Engineer: Which surface of the target does the binder cover?

Analyst: Mainly a face of beta strands on EutM, a bacterial ethanolamine utilization protein, where nonpolar side chains lie among charged ones. All structures and binding effects discussed here are computed predictions, and none is measured.

Engineer: The target sequence is: MSSDALGLIETRGLIGSIEAADAMVKAANVVLVGKEQVGGGLVTVMVRGDVGAVKAATDAGAESAAKVGEVISVHVIPRPHAEVEAILPRPASQTEKTLTLDFSADEGEDSAE

The starting design, an 83-residue minibinder, is: SEGYSEEAREILRYARRLLELYERMPKEERDEYSYYYGKSPEPNWIRGLRTMFRFWAARLRRRGQEEAAEELERALEEFIARQ

A model of the two together, with the target as the first chain:
């Protein structure tokens, strides 16, 4: 298993996105890729992991987020074919290279210069 | 030169290879399940790709990489137009 499925939950507003992210990572063995404000008041949370884990996480995340906010959409993007694995980083030990890098936590405090 | 950060180059490389794989993927396999739909005439796999690319474009813009974000968005639209 060299590549992961991706799970996305889109909410209107930050509160739902925070609840979605919390519920997703608690419900299954997934890694939080990040949370981004994508315009129009919408916030998208992305996780990655095995397809079964991602499906379970998005189920739980959407259910929980809907209790405190408005869920706009939920998507699971399938694991890419094995040929893609060479371009995706390892989930835990190689988080600095791609989608697992501080996509949501970094607010530009990195060495921007 | 281009002025892209290493993060931007990696995001663009990943995105392009993902689109290449979707191009080769049987259409029946492109749709994944979704629990909630917004109102949209587009297939679920297109909506998912749009949501994912918006995520990355937003990250790139937050990091000052406007040109990379525009390239990412253009790559997706060109891909969708070929479908």

Each variant is compared with the best design so far, the parent sequence. What does E32D+R59E do to the binder?

Analyst: E32 in helix 2 has no regular partner, while R59 in helix 3 forms a salt bridge with target E36. The variant is far inferior by the score and cannot be placed reliably on EutM. Reversing the charge beside that glutamate is a likely cause, though the pair does not separate the mutations.

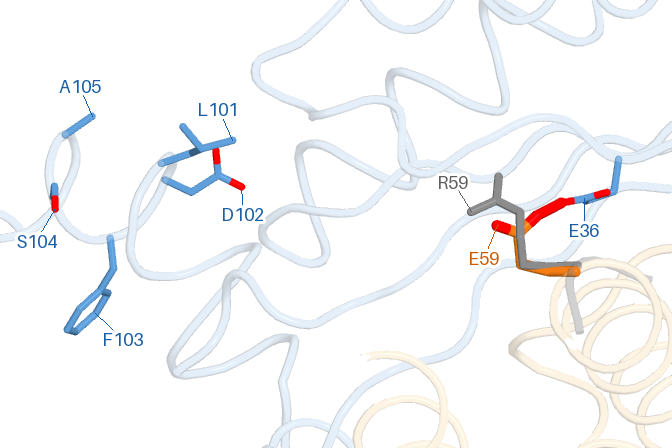
R59E near target E36 and F103, with the old side chain gray, the new one orange and target residues blue. Each close-up shows one of several predicted models, with close polar atoms joined by dashes; a bond that most other predictions lack is treated as absent in the text.

Engineer: What about A58R+R63E, both in helix 3?

Analyst: A58 rests against target V38, and R63 makes no lasting contact. Together the mutations are predicted to be very harmful, leaving no dependable binding arrangement. Arginine may be too large for alanine's place, but the charge reversal at 63 could also contribute.

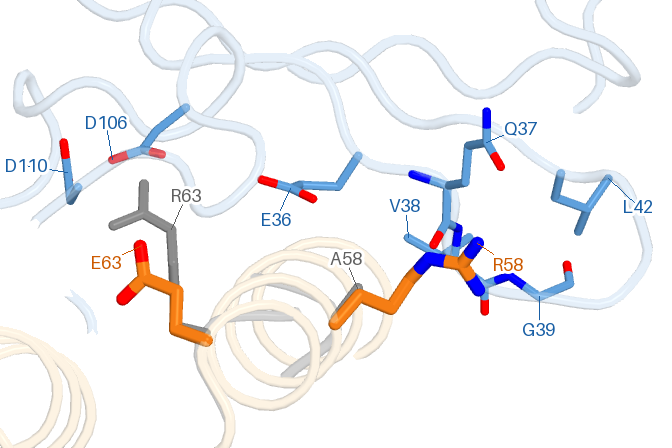
A58R+R63E laid onto the earlier pose, near target E36, V38 and D110.

Engineer: In helix 1, Y14 lies against target I87 and L88. How does Y14Q fare?

Analyst: It is predicted to be harmless, with no gain, so the parent sequence stays. Q14 only grazes target T98, T100 and F103, while binder L21 gains contact with target P80. The aromatic ring appears dispensable.

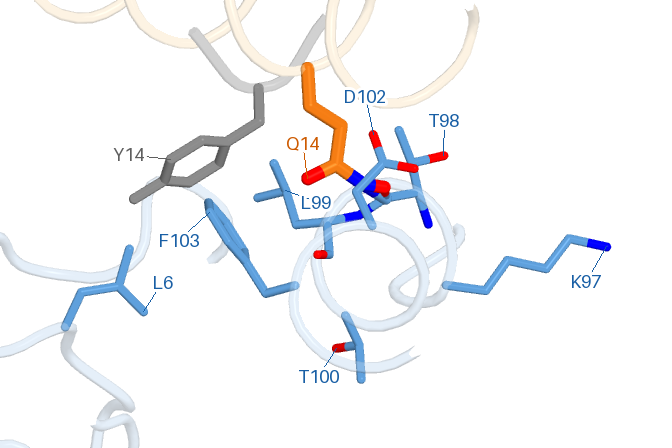
Y14Q with target T98, T100 and F103.

Engineer: And R59E alone, replacing the arginine that pairs with target E36?

Analyst: By the score it is far inferior. The binder shifts, and E59 sits close to target E36, acid beside acid. Attraction has presumably become repulsion, and this mutation is enough for a large loss without E32D.

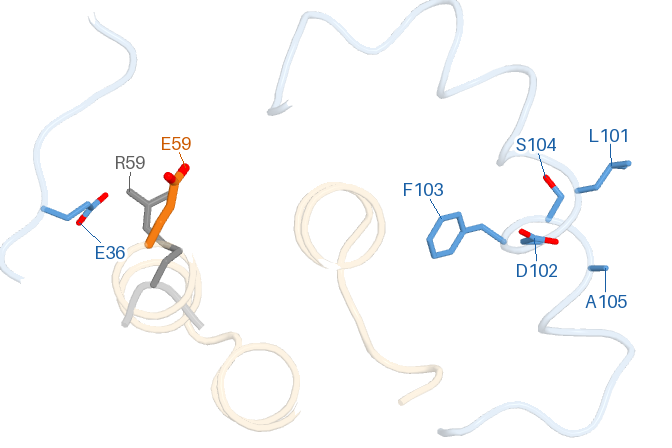
R59E with target E36, D102 and F103.

Engineer: What happens with Y14L+R24N?

Analyst: Y14 touches target I87 and L88, whereas R24, further along helix 1, has no consistent partner. The pair is predicted to be harmful. L14 merely brushes target L99, and N24 stays unengaged. Leucine may replace the ring poorly, but glutamine is tolerated without those contacts, so R24N may share the blame.

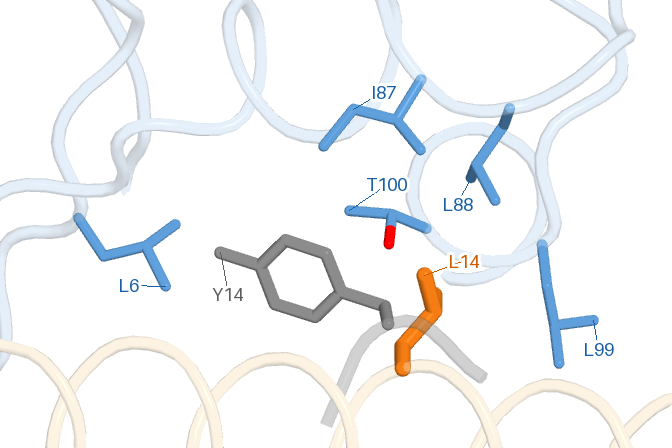
Y14L with target I87, L88 and L99.

Engineer: R17, also in helix 1, has no persistent contact with EutM. What does R17E do?

Analyst: It is superior by the score and becomes the parent sequence. E17 has no persistent contact either, so contacts do not explain the gain. A longer-range effect of removing the positive charge is one possibility.

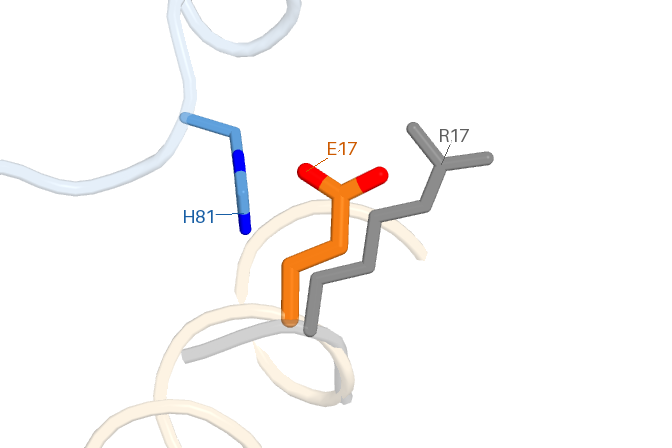
R17E near target H81, with the old binder laid onto the new pose.

Engineer: With E17 in place, how does Y22I+R54Y compare?

Analyst: Y22 in helix 1 leans on target I77 and P78. R54 in helix 3 forms a salt bridge with target E10 and touches target V38. This variant is inferior by the score. I22 loses its partners, and Y54 keeps only target V38. As the binder moves, its R47 reaches target E10 and H75 and its W56 meets target F103, but its L18 leaves target I77 and its M52 leaves target L8. The new contacts apparently fail to repay the losses, which could stem from either mutation.

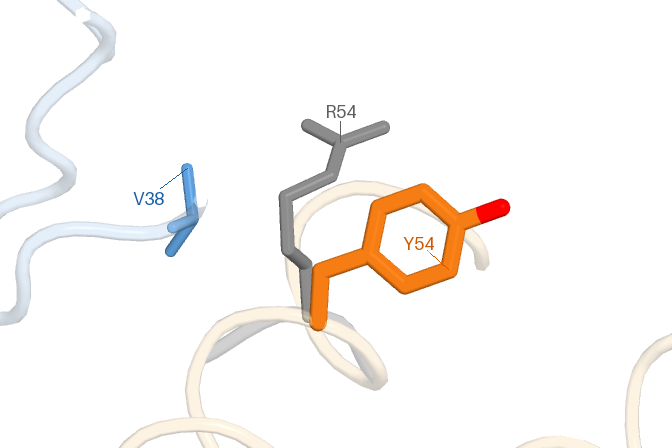
R54Y beside target V38, with the old binder laid onto the new pose.

Engineer: In this parent sequence, Y14 touches target L6, P80, V84 and I87. What about Y14E?

Analyst: The score is about level, and the mutation is not kept. E14 makes a salt bridge with target R79, which plausibly offsets the lost nonpolar packing.

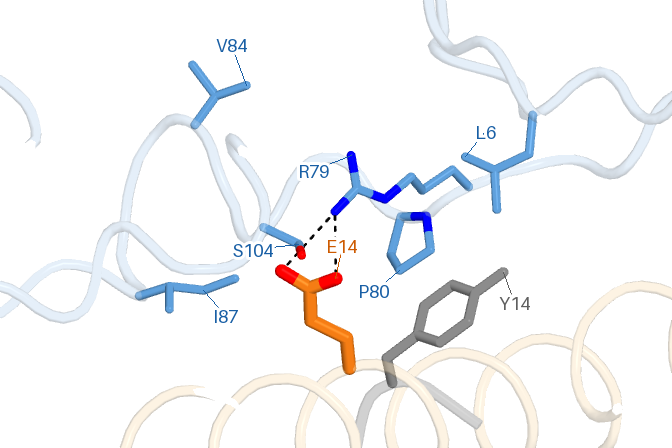
Y14E with target L6, R79, P80, V84 and I87.

Engineer: What does F55H+R62H do in helix 3?

Analyst: F55 covers a strand patch made of target V33, G34, K35, E36, T44 and M46. R62 pairs with the charge of target E36 and touches target D110. The combination is predicted to be severely harmful, and the binder's position becomes uncertain. Histidine is more polar than phenylalanine and, unlike arginine, mostly uncharged, so both sites may suffer.

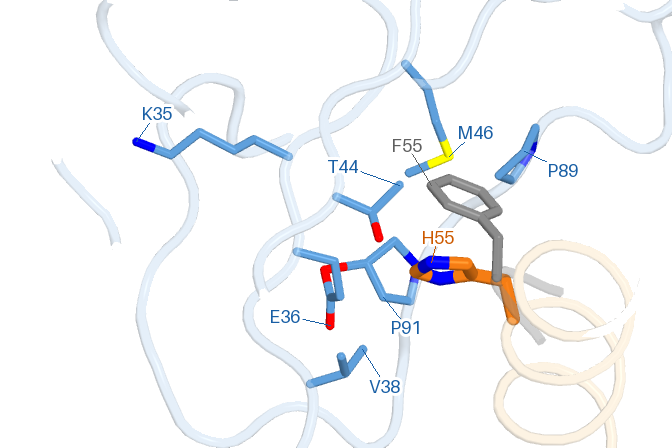
F55H with target K35, E36, T44 and M46.

Engineer: Neither E17 nor R74, in helix 4, has a regular target partner. How does E17A+R74K come out?

Analyst: About even with the parent sequence, which stays. A17 touches target P80, and K74 remains unengaged. Since alanine serves in this pair, the benefit of R17E may come more from losing arginine than from gaining an acid.

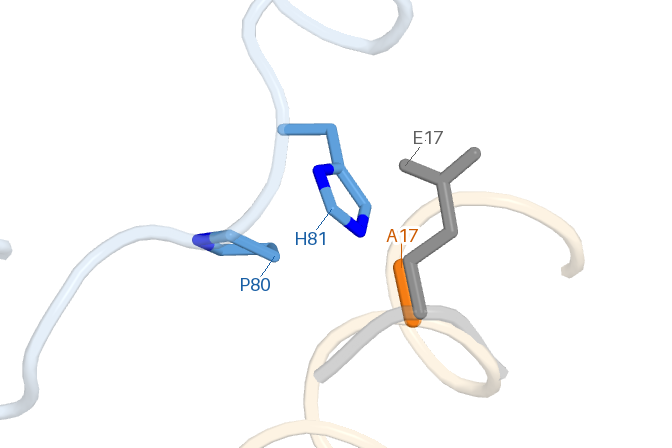
E17A with target P80 and H81.

Engineer: And Y14M+R62H?

Analyst: Y14 sits among target L6, P80, V84 and I87, and R62 has its salt bridge to target E36. The variant is inferior by the score. The binder shifts, M14 just skims target L101, and H62 hydrogen-bonds to target E36. That bond may be a poor substitute for a charged pair, although the effect of M14 is not separated out.

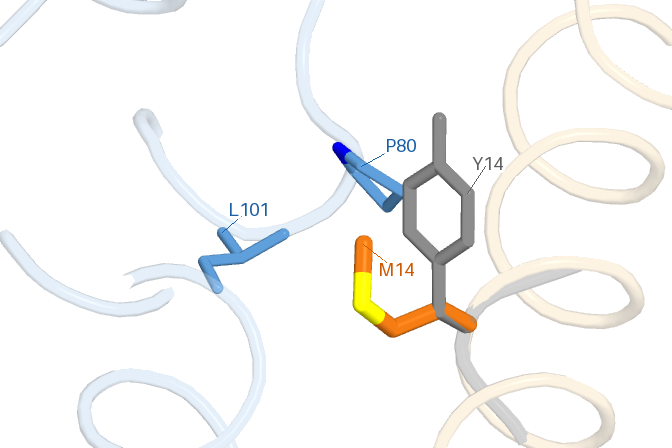
Y14M near target P80 and L101, with the old binder laid onto the new pose.

Engineer: Y33, in a binder loop, rests on target P78. What does Y33W bring?

Analyst: It is predicted to be harmless but no better, and is not carried forward. W33 touches target V51, V76 and P78, and its backbone hydrogen-bonds to that of target V76. The position seems to have room for a larger ring, though the added contacts earn no advantage.

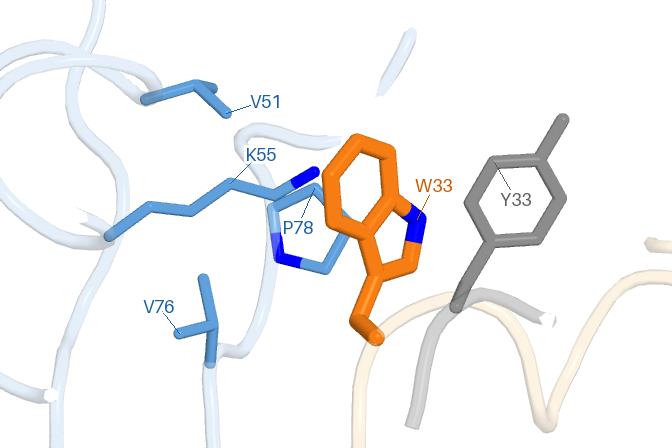
Y33W with target V51, V76 and P78.

Engineer: What about F55L alone, at the ring covering target V33 through E36, T44 and M46?

Analyst: It is far inferior by the score, with no trustworthy placement of the binder. Leucine is also nonpolar, so hydrophobicity alone seems insufficient. This patch probably needs the broad, flat face of phenylalanine.

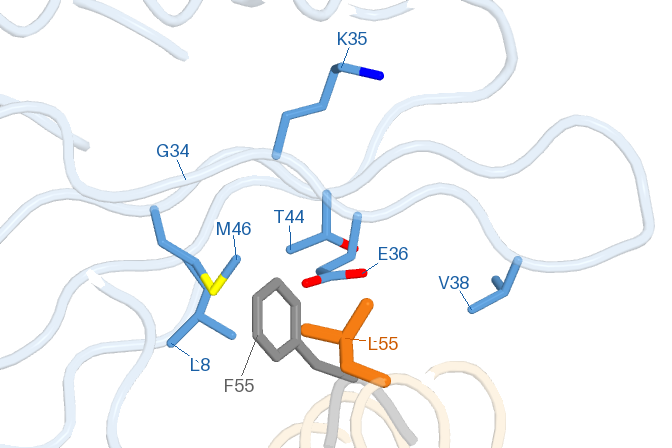
F55L with target G34, K35, E36, T44 and M46.

Engineer: How does T51M+R62S fare?

Analyst: T51 in helix 3 touches target L8 and H75, while R62 pairs with target E36. These mutations are predicted to be very harmful. M51 keeps its neighbors and adds target E10 and S73, but S62 hardly reaches target E36. The binder moves, and its M52 loses target L8. Crowding at 51, the missing salt bridge, or both could be responsible.

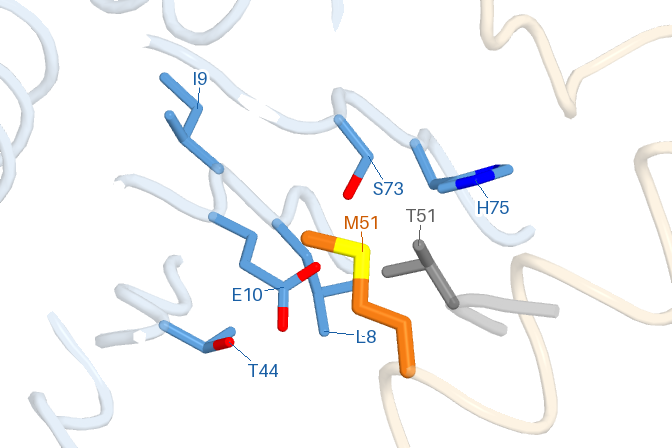
T51M with target L8, E10, S73 and H75.

Engineer: Y33V+F55Q replaces the ring on target P78 and the ring on the strand patch. What follows?

Analyst: The variant is inferior by a wide margin in the score, and its modelled position is too uncertain to read contacts from. Polar, flexible glutamine probably cannot stand in for phenylalanine, and valine at 33 may add to the loss.

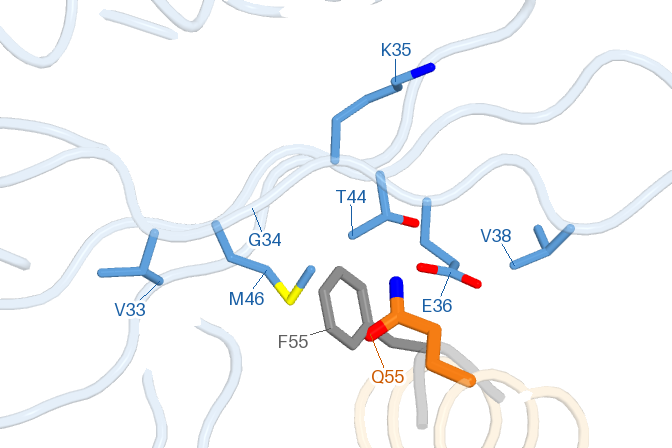
F55Q with target V33, G34, T44 and M46.

Engineer: What does E17F do, given that E17 has no regular partner?

Analyst: It is predicted to be very harmful. F17 settles against target P80 and L88, and binder Y37 gains target A62, so the contacts do not account for the drop. With glutamate and alanine faring better than arginine and phenylalanine, bulk may be unwelcome here.

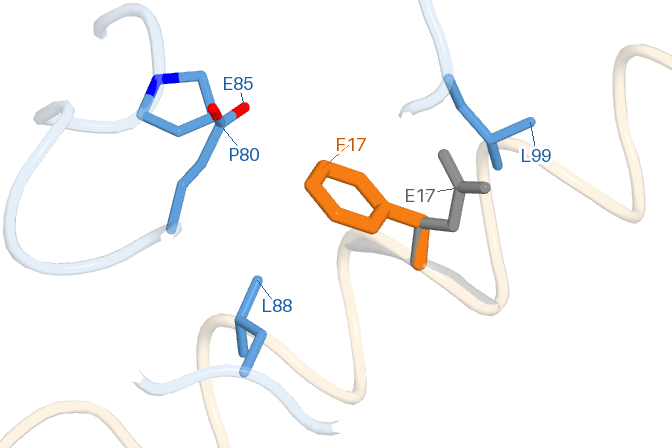
E17F near target P80 and L88, with the old binder laid onto the new pose.

Engineer: And Y14E+M52L?

Analyst: Y14 touches target L6, P80, V84 and I87, and M52 in helix 3 sits in a nonpolar cluster of target L6, L8, M46 and I77. The pair is predicted to be helpful, and both mutations join E17 in the parent sequence. E14 forms salt bridges with target R48 and R79, while L52 keeps methionine's partners. The binder shifts, and its W56 loses target M46. Since Y14E alone is neutral, M52L appears to make the difference, by itself or together with E14. The less flexible leucine may seat the binder so that E14 reaches both arginines.

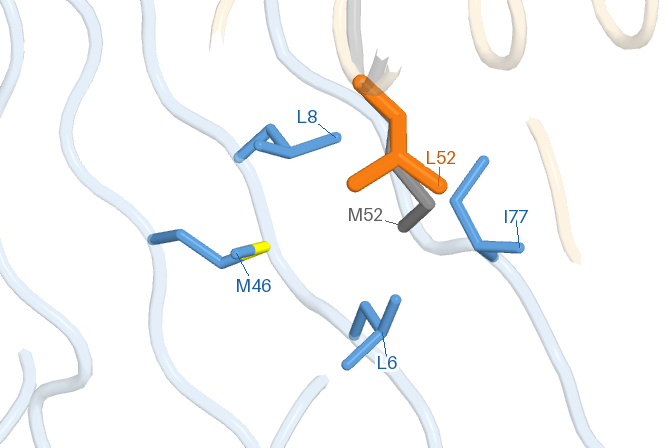
M52L among target L6, L8, M46 and I77, with the old binder laid onto the new pose.

Engineer: E20 in helix 1 and E32 in helix 2 make no lasting target contact. What about E20F+E32A?

Analyst: It is neither superior nor inferior by the score, so the parent sequence stands. The binder's position changes, but neither new side chain engages EutM, which may be why both are tolerated.

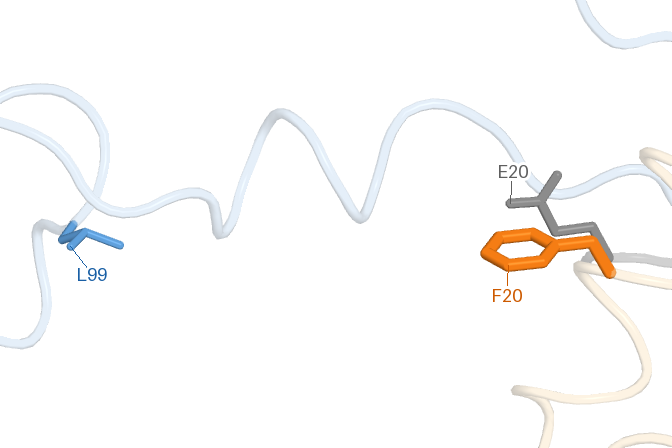
E20F with target L99.

Engineer: How does F55R+E71N compare?

Analyst: F55 covers the patch around target G34 and M46, and E71 in helix 4 has no regular partner. The variant is far inferior by the score, and no credible arrangement emerges. Burying a charge in place of the ring is the likelier cause, although E71N is not examined alone.

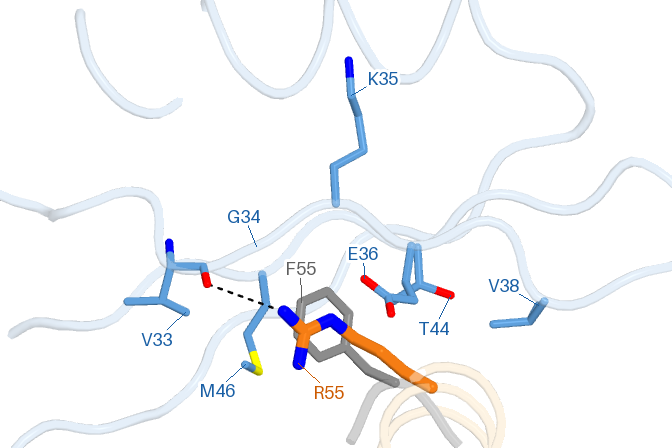
F55R with target G34, E36, T44 and M46.

Engineer: Which design is best overall?

Analyst: The one carrying Y14E+R17E+M52L. It is far superior to the start by the score, and its interface is predicted with confidence.

Its sequence is: SEGYSEEAREILREARELLELYERMPKEERDEYSYYYGKSPEPNWIRGLRTLFRFWAARLRRRGQEEAAEELERALEEFIARQ

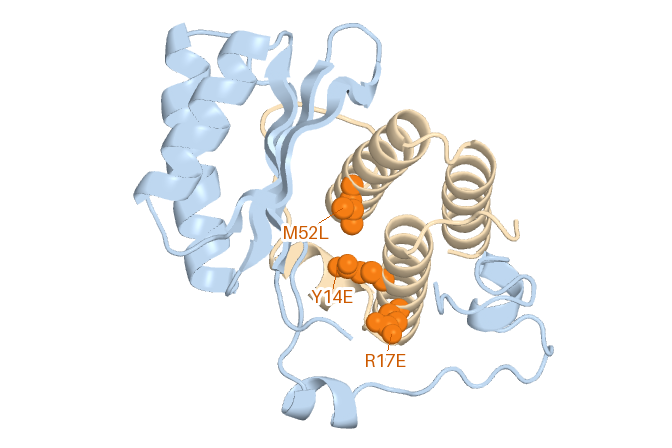
The final complex, with the target pale blue, the binder pale orange and side chains that differ from the start as orange spheres.

Engineer: What does this target want from a binder?

Analyst: The predictions favor helix 3 lying across the target's strands, with phenylalanine at 55 over target V33 through E36, T44 and M46, and leucine at 52 among target L6, L8, M46 and I77. Around that core they favor complementary charges, most clearly R59 against target E36. They also favor R62 against that glutamate, R54 against target E10, and the small T51 and A58, though that evidence comes from paired mutations.

In helix 1, they favor glutamate at 14 facing target R48 and R79 when L52 is present, and glutamate or perhaps alanine at 17. The binder's loop tyrosines line target V71 through P78, and position 33 also accepts tryptophan. The predictions argue against an acid at 59, arginine or phenylalanine at 17, and a smaller, polar or charged side chain at 55. Extra contacts alone do not promise stronger predicted binding.